# Designing a minibinder for a PC4 C-terminal domain protein

The surface covered by the binder is a stretch of β-strands and neighbouring loops, where hydrophobic side chains lie among polar and charged ones. It belongs to a transcriptional coactivator p15 (PC4) C-terminal domain-containing protein from Methylobacteriaceae, and the sequence shown may be just one domain of that protein. All structures and binding effects here are computed predictions, with no experimental measurements behind them.

Target sequence: MSDLRTIATVRKNNSEEIRISVAVHDGFTLVDMRVFSTPRGARGEPHPTKAGICLNRTTLPELILALQAAEREAVR

Starting binder, a helical minibinder of 89 residues: GLSEEDRRALFRALRALYEAAASASPARRRALLNNASQIAAGFFYGPDEVIEVPEDDRDAVLAVLEKALGRGSKMLRLIRRRFRRVRRQ

Predicted complex (target, then binder):
């Protein structure tokens, strides 16, 4: 079972991706952002790693603004 | 996965942890948020995912969970079982 629905995937490198997934239950929404990895030589779906965070949706607006600020700094 | 009953209890537990964190002191907030995130990941991605709960944080997390779920809750037992399976640092 998985209540998570993957909304977006961002390639991190040849073997890793960042998955943005959402779980919603009775008006309560969680957002998981996590590195998934496919071991070298392995087949099948990438596996979740410990590198990630699960957030209450209410934190997301501040995080989005912070990421936008970080992007502006990175392109300076 | 989880049965529907266990899934509802999981989300009730997670909501309680995030809500308690919103009104907690900075130190307690960090403990509640870290454990909520680890518990969520552990159940979303499978029972063998590691949940690392520092001993100092355990009582605060369990107090919130017991209030939300009740001491006899199956979900509470499932969460507590994962605490005992945390790897040594």
């Amino acid at each position: 079972m998985s209540d998570l629905r993957t909304i977006a995937t961002v390639r991190k490198n040849n073997s890793e991706e960042i998955r943005i997934s959402v779980a919603v239950h009775d008006g309560f929404t969680l957002v998981d952002m996590r590195v998934f990895s496919t071991p070298r030589g392995a087949r099948g779906e990438p596996h979740p790693t410990k590198a990630g965070i699960c957030l209450n949706r209410t934190t997301l607006p501040e995080l989005i603004l912070a990421l936008q600020a970080a992007e502006r700094e990175a392109v300076r | 996965g989880l049965s529907e009953e266990d899934r509802r209890a999981l989300f009730r537990a997670l909501r309680a942890l995030y809500e308690a964190a919103a009104s907690a002191s900075p130190a307690r907030r960090r403990a509640l948020l870290n454990n909520a995130s680890q518990i969520a990941a552990g159940f979303f991605y499978g029972p063998d995912e590691v949940i690392e709960v520092p001993e100092d944080d355990r009582d605060a997390v369990l107090a919130v969970l017991e209030k939300a779920l009740g001491r006899g809750s199956k979900m509470l037992r499932l969460i507590r079982r994962r605490f005992r399976r945390v790897r040594r640092q």

Each step alters the working design, meaning the best binder so far, and is compared with it. Changes always refer to binder residues.

## Step 1: Leu76Ala

Q: What happens when a leucine in helix 4 shrinks to alanine?

A: The variant ranks better and becomes the working design. Neither residue makes a lasting contact with the target, so the interface does not explain the gain. Alanine favors helices, and any benefit may arise within the binder's own fold.

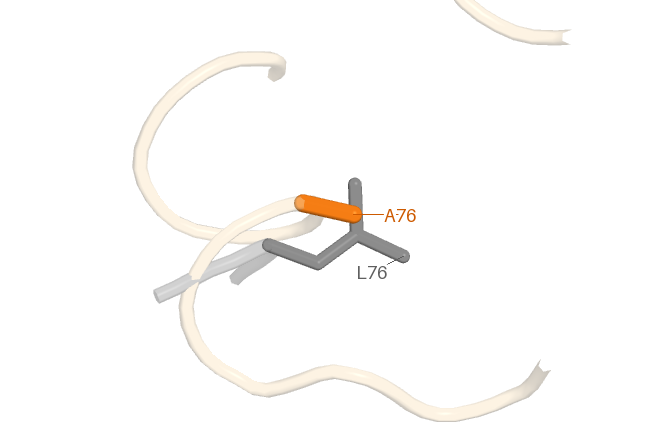
Leu76Ala, with no target residue near enough to draw; in close-ups the old side chain is gray, the new one orange and target residues blue. Dashes in these pictures mark polar contacts in a single prediction; the text follows the consensus of the predictions, so the two can differ.

## Step 2: Ala40Trp/Phe44Val

Q: How does helix 2 fare with a larger residue at 40 and a smaller one at 44?

A: Predicted affinity falls sharply, and the pair is dropped. Ala40 rests against target Cys54, while Phe44 covers target Met1, Leu4, Ala23 and Leu30. Trp40 takes over much of that patch and hydrogen-bonds to target Asp32, but Val44 only grazes target Met1 and Leu4. In helix 1, binder Phe11 replaces Leu14 against target Leu30, and binder Arg7 stops pressing against target Asp3. The relocated bulk may disturb how the helices sit, though neither change can be blamed alone.

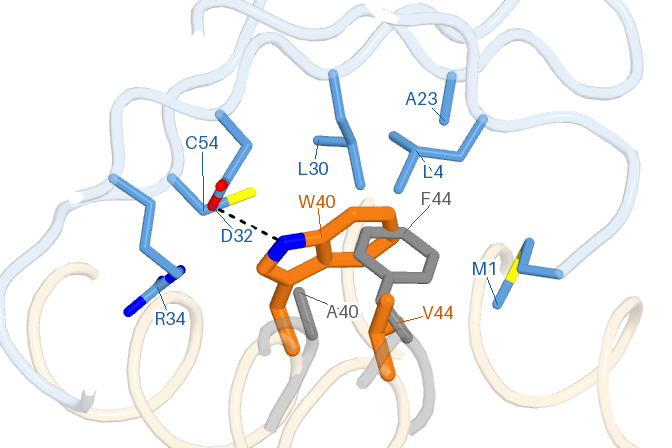
Ala40Trp/Phe44Val with target Met1, Leu4, Ala23, Leu30, Asp32, Arg34 and Cys54.

## Step 3: Glu49Pro

Q: What does proline do in the loop after helix 2?

A: The ranking is essentially unchanged, so the working design keeps Glu49. The glutamate only brushes target Lys50, and the proline finds no consistent partner. Little is lost or gained at the interface.

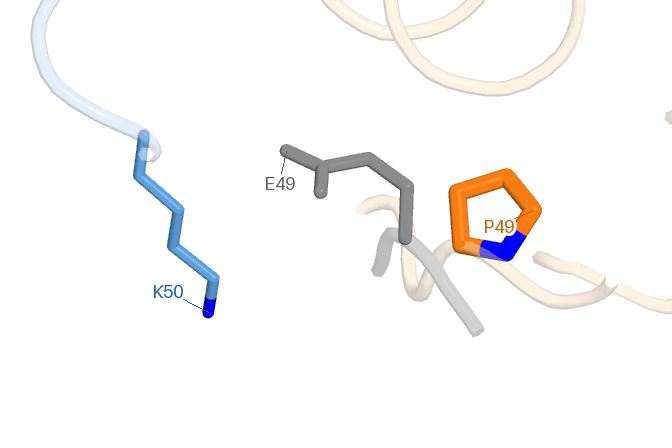
Glu49Pro beside target Lys50.

## Step 4: Asn35Arg/Glu49Pro

Q: What if that proline comes with an arginine in helix 2?

A: Predicted affinity rises, and both changes join the working design. Pro49 now nestles against target Pro48 and Thr49, replacing the glutamate's faint contact with target Lys50. Position 35 has no stable target contact as either asparagine or arginine. Since proline alone makes no clear difference, Arg35 seems to help indirectly, perhaps by influencing how the helix and loop settle.

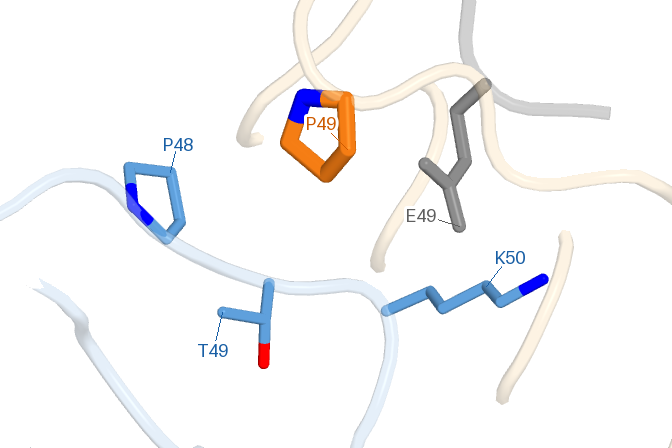
Glu49Pro with target Pro48, Thr49 and Lys50, the old binder overlaid on the new pose.

## Step 5: Ala40Ser/Pro49Met

Q: What follows from a hydroxyl at 40 in helix 2 and a flexible side chain at loop position 49?

A: This variant ranks worse and is set aside. Ser40 still meets target Cys54, and Met49 keeps the contacts with target Pro48 and Thr49 while adding Lys50. Binder Phe44 also reaches target Ala23, and binder Glu52 forms a salt bridge with target Lys50. These contacts do not account for the decline. Serine's weaker helix preference or the loss of proline's rigidity could be responsible.

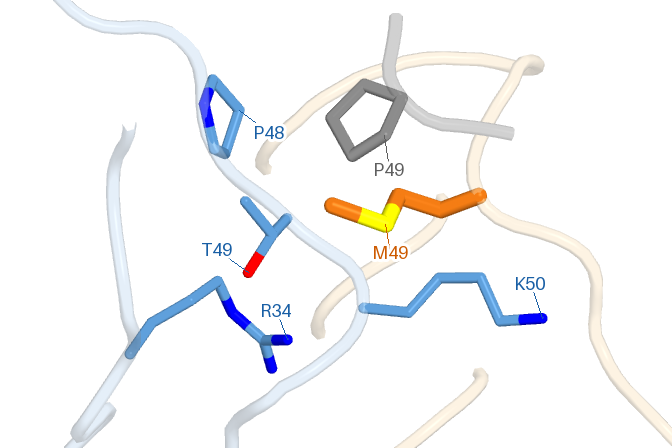
Pro49Met with target Arg34, Pro48, Thr49 and Lys50, the old binder overlaid on the new pose.

## Step 6: Leu10Phe

Q: How does an aromatic ring at position 10 of helix 1 affect the design?

A: It is predicted to diminish binding greatly, so Leu10 stays. The leucine skims target Met1, whereas the phenylalanine holds no target contact. Binder Phe44 gains target Ala23, but binder Arg7 loses its packing against target Asp3, and binder Leu14 leaves target Leu30. The ring may crowd the binder's own residues and displace helix 1.

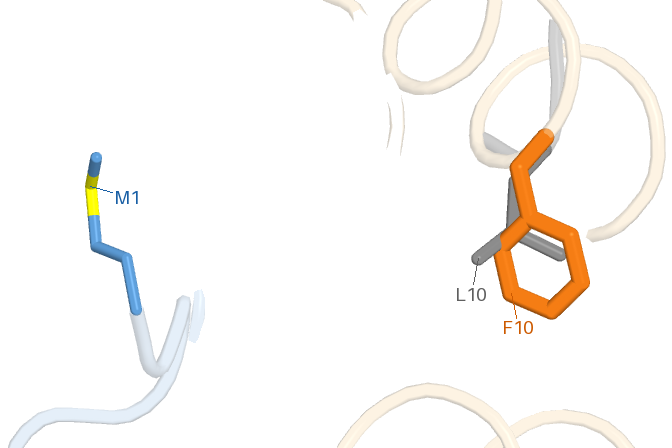
Leu10Phe near target Met1.

## Step 7: Arg15Met

Q: What is the effect of trading this helix 1 arginine for an uncharged chain?

A: The design ranks far worse, and Arg15 is retained. Arginine lies against target Phe28 and hydrogen-bonds to the backbone of target Asp26. With methionine, the complex cannot be modelled reliably, so its contacts are unknown. Methionine can mimic arginine's hydrocarbon stem but not its hydrogen-bonding tip, which suggests that the tip matters.

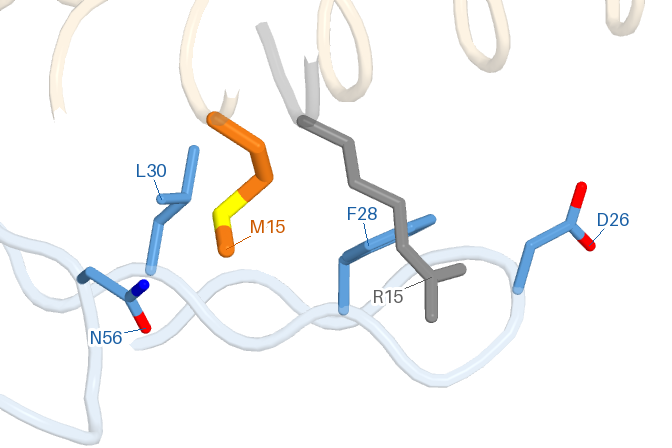
Arg15Met with target Asp26, Phe28, Leu30 and Asn56.

## Step 8: Tyr18Leu/Pro49Glu

Q: How does the design respond to leucine at 18 in helix 1, with glutamate restored at 49?

A: Predicted affinity falls a long way, and neither change is kept. Tyr18 touches target Phe28, Leu30, Leu55 and Asn56 and hydrogen-bonds to the backbone of target Cys54. Leu18 loses both that bond and the Leu30 contact. Glu49 exchanges proline's packing for a salt bridge with target Lys50. Binder Leu14 also comes away from target Phe28 and Leu30, and binder Arg15 loses its hydrogen bond, while binder Ser37 gains one to the backbone of target Gly52. This step alone cannot divide the cost between the changes.

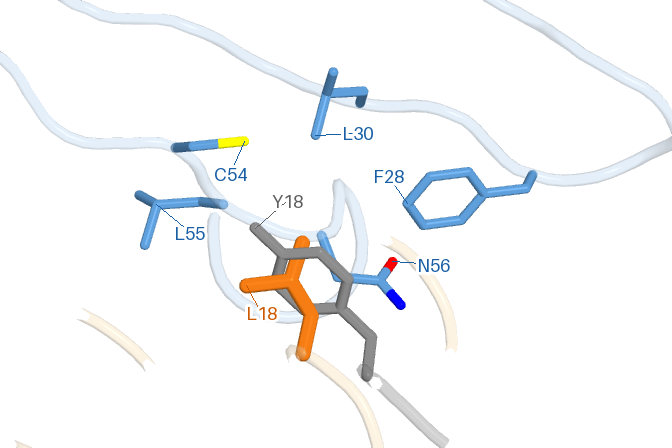
Tyr18Leu with target Phe28, Leu30, Cys54, Leu55 and Asn56.

## Step 9: Leu2Asp

Q: What does a negative charge do near the binder's N-terminus?

A: The variant ranks much worse and is discarded. Leu2, in a loop, leans on target Met1, a hydrophobic pairing that aspartate does not maintain. Binder Pro49 also loses target Pro48 and Thr49, so the effect seems to extend beyond the changed residue.

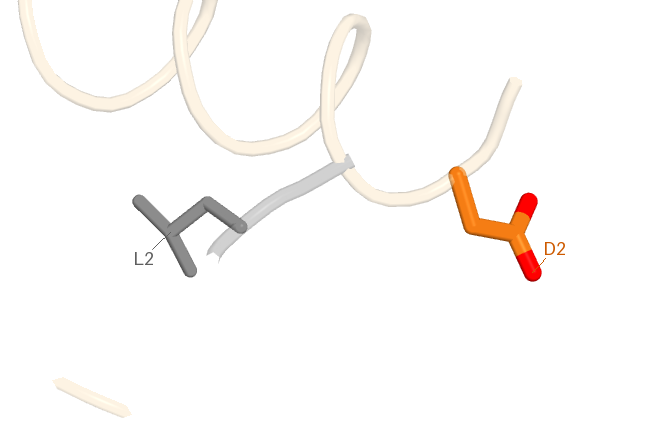
Leu2Asp, with the old binder overlaid on the new pose and no target residue near enough to draw.

## Step 10: Tyr18His

Q: How does a smaller, more polar ring perform at position 18?

A: Histidine is predicted to diminish binding, so Tyr18 remains. His18 still meets target Phe28 and Asn56, but gives up target Leu30, Leu55 and the hydrogen bond to the Cys54 backbone. It appears too short to span the site as tyrosine does.

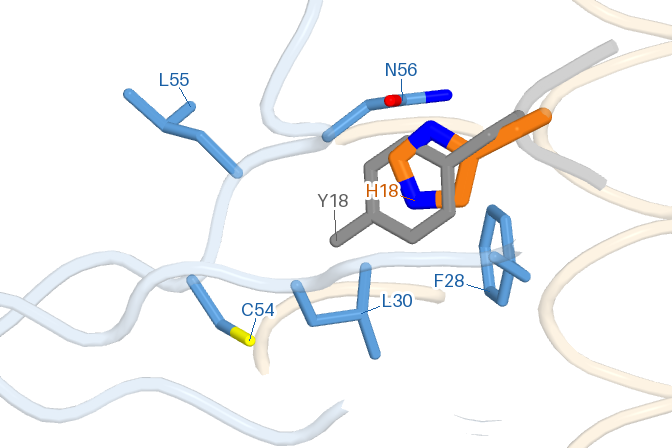
Tyr18His with target Phe28, Leu30, Cys54, Leu55 and Asn56.

## Step 11: Tyr45Ile

Q: What happens when a branched aliphatic residue replaces this helix 2 tyrosine?

A: The ranking becomes far worse, and the change is rejected. Tyr45 fits among target Leu4, Asp32, Arg34, Phe36 and Pro48, hydrogen-bonding to Asp32. The isoleucine variant yields no trustworthy binding arrangement. This partly polar site probably needs a broad ring with a polar tip, and isoleucine offers neither.

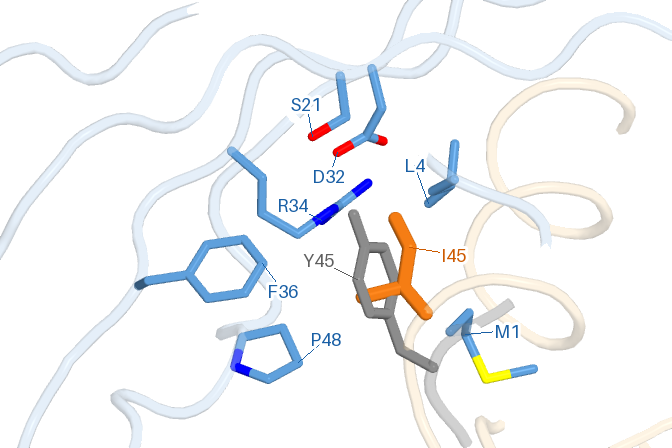
Tyr45Ile with target Met1, Leu4, Ser21, Asp32, Arg34, Phe36 and Pro48.

## Step 12: Tyr18Leu

Q: How does leucine at 18 fare on its own?

A: Predicted affinity falls steeply, so the working design stands. Leu18 keeps target Phe28, Leu55 and Asn56 but, like histidine, misses Leu30 and the Cys54 backbone. Binder Leu14 again loses target Phe28 and Leu30, and binder Ser37 shifts its backbone hydrogen bond from target Cys54 to Gly52. This change alone is enough for a loss as broad in scale as in step 8. Tyrosine's reach and hydroxyl seem to keep its neighbours in place too.

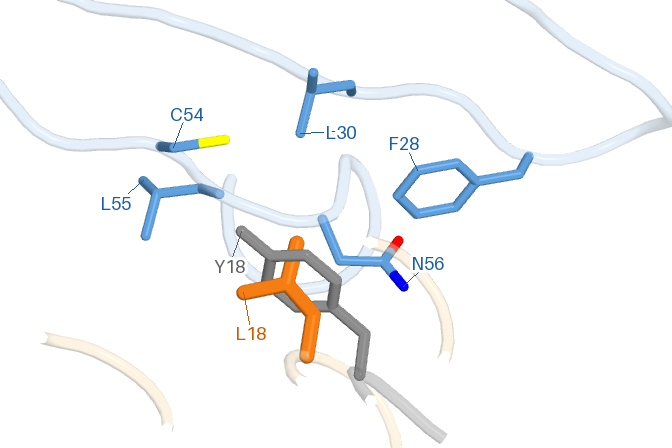
Tyr18Leu as a single change, with target Phe28, Leu30, Cys54, Leu55 and Asn56.

## Step 13: Leu14Trp

Q: What comes of a much larger hydrophobic residue at position 14 of helix 1?

A: Tryptophan ranks far worse, and Leu14 is kept. The leucine sits against target Phe28 and Leu30, while the variant cannot be placed on the target with confidence. A likely reason is that the space suits leucine but cannot take a rigid double ring.

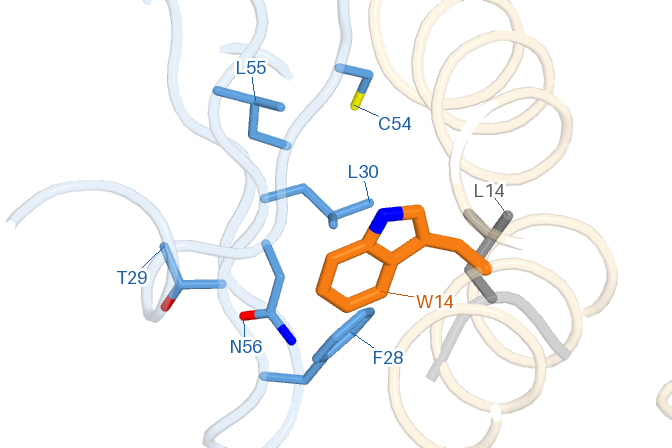
Leu14Trp overlaid on the earlier design's pose, with target Phe28, Thr29, Leu30, Cys54, Leu55 and Asn56.

## Step 14: Pro49Glu

Q: What if position 49 returns to glutamate while Arg35 stays?

A: The reversal is predicted to diminish binding and is not adopted. Glu49 forms a salt bridge with target Lys50 but gives up proline's contacts with target Pro48 and Thr49. An exposed charge pair may be worth less than a stiff, closely fitted loop. Read with step 3, this suggests that proline helps once Arg35 is present.

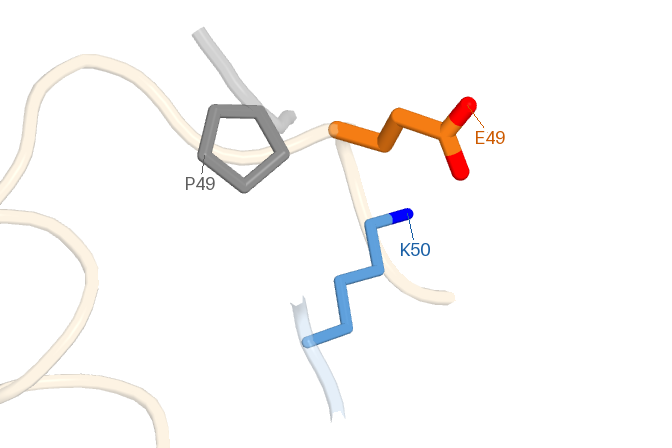
Pro49Glu beside target Lys50, the old binder overlaid on the new pose.

## Step 15: Ser37Gly

Q: What results from removing this small side chain in helix 2?

A: Predicted affinity falls, so Ser37 stays. Serine touches target Cys54 and hydrogen-bonds to its backbone, while glycine makes only glancing contact. Binder Phe44 picks up target Ala23, but binder Leu14, Tyr18 and Ala40 lose target Leu30, Leu55 and Cys54, respectively. The hydroxyl probably helps position the binder along this strand, and glycine may also loosen the helix.

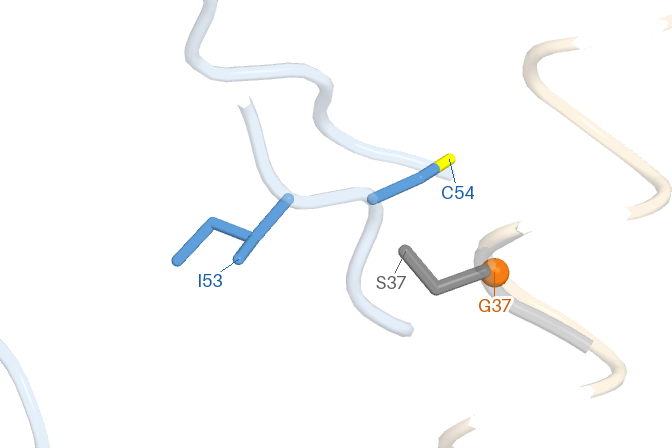
Ser37Gly with target Ile53 and Cys54.

## Step 16: Phe44Ile

Q: How does position 44 in helix 2 respond to a hydrophobic residue without a ring?

A: Isoleucine ranks worse and is not carried forward. Phe44 bridges target Leu4 and Leu30. Ile44 keeps Leu4 and gains packing and a backbone-to-backbone hydrogen bond with target Met1, but falls short of Leu30, as valine does in step 2. Binder Arg7 and Phe11 lose their packing against target Asp3, and binder Leu14 loses target Leu30. The ring's reach seems to matter more than the new bond.

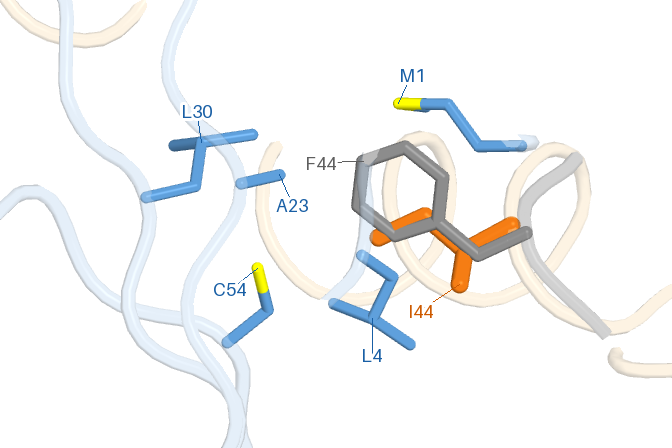
Phe44Ile with target Met1, Leu4, Ala23, Leu30 and Cys54.

## Step 17: Arg7Ser/Arg8Glu

Q: What happens when neighbouring arginines in helix 1 become serine and glutamate?

A: The pair is predicted to diminish binding severely and is dropped. Arg7 lies against target Met1 and Asp3, forming a salt bridge with Asp3, whereas Ser7 only brushes Met1. Glu8 keeps Arg8's contact with target His25 and adds a hydrogen bond to it, but brings a negative charge close to target Asp26. The binder shifts, its Phe11 leaving target Asp3 and its Pro49 leaving target Pro48 and Thr49. Lost attraction and new repulsion are both plausible causes, and their shares cannot be separated.

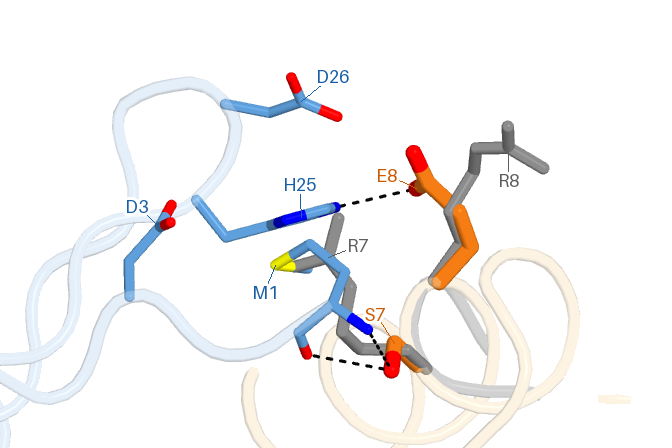
Arg7Ser/Arg8Glu with target Met1, Asp3, His25 and Asp26.

## The final design

The best design overall is the one from step 4, carrying Asn35Arg/Glu49Pro/Leu76Ala. It ranks far better than the starting binder, and its interface is predicted with confidence.

Final sequence: GLSEEDRRALFRALRALYEAAASASPARRRALLNRASQIAAGFFYGPDPVIEVPEDDRDAVLAVLEKALGRGSKMARLIRRRFRRVRRQ

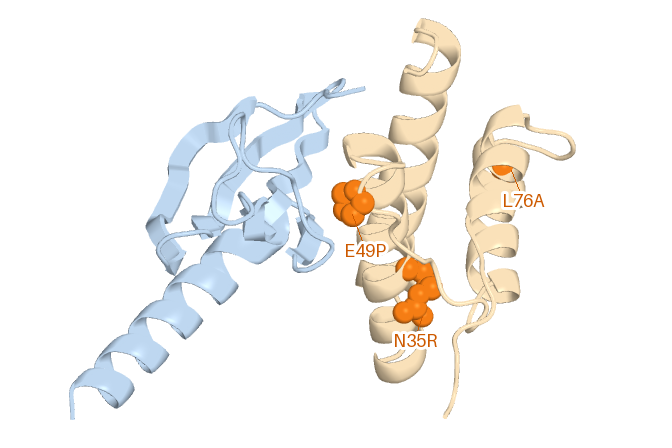
The whole final complex, with the target pale blue, the binder pale orange and side chains that differ from the start as orange spheres.

## What this target wants from a binder

The predictions favor well-fitted hydrophobic side chains over target Leu4, Phe28 and Leu30: leucine at binder position 14 and phenylalanine at 44. Binder Phe11 also covers target Ala23, His25 and Phe28, although it is never varied. Tyrosines are favored at 18 and 45, where they combine broad packing with hydrogen bonds to the target's Cys54 backbone and Asp32, respectively. Beside target Cys54, the preferred design has small residues, a hydrogen-bonding Ser37 and Ala40.

Around the acidic edge at target Asp3 and Asp26, the predictions favor binder Arg15 and the Arg7/Arg8 pair. Binder Leu2 supplies a hydrophobic partner for target Met1, and Pro49, in the presence of Arg35, fits against target Pro48 and Thr49. Arg35 and Ala76 belong to the favored design without steadily touching the target.

The predictions argue against extra bulk at binder positions 10 and 14, shorter side chains at 18, 44 and 45, glycine at 37, and stripping positive charge from the face of helix 1. They also disfavor acidic residues at 2 and 49, even though glutamate at 49 can form a salt bridge. An added contact is not enough here if it comes at the expense of the existing fit.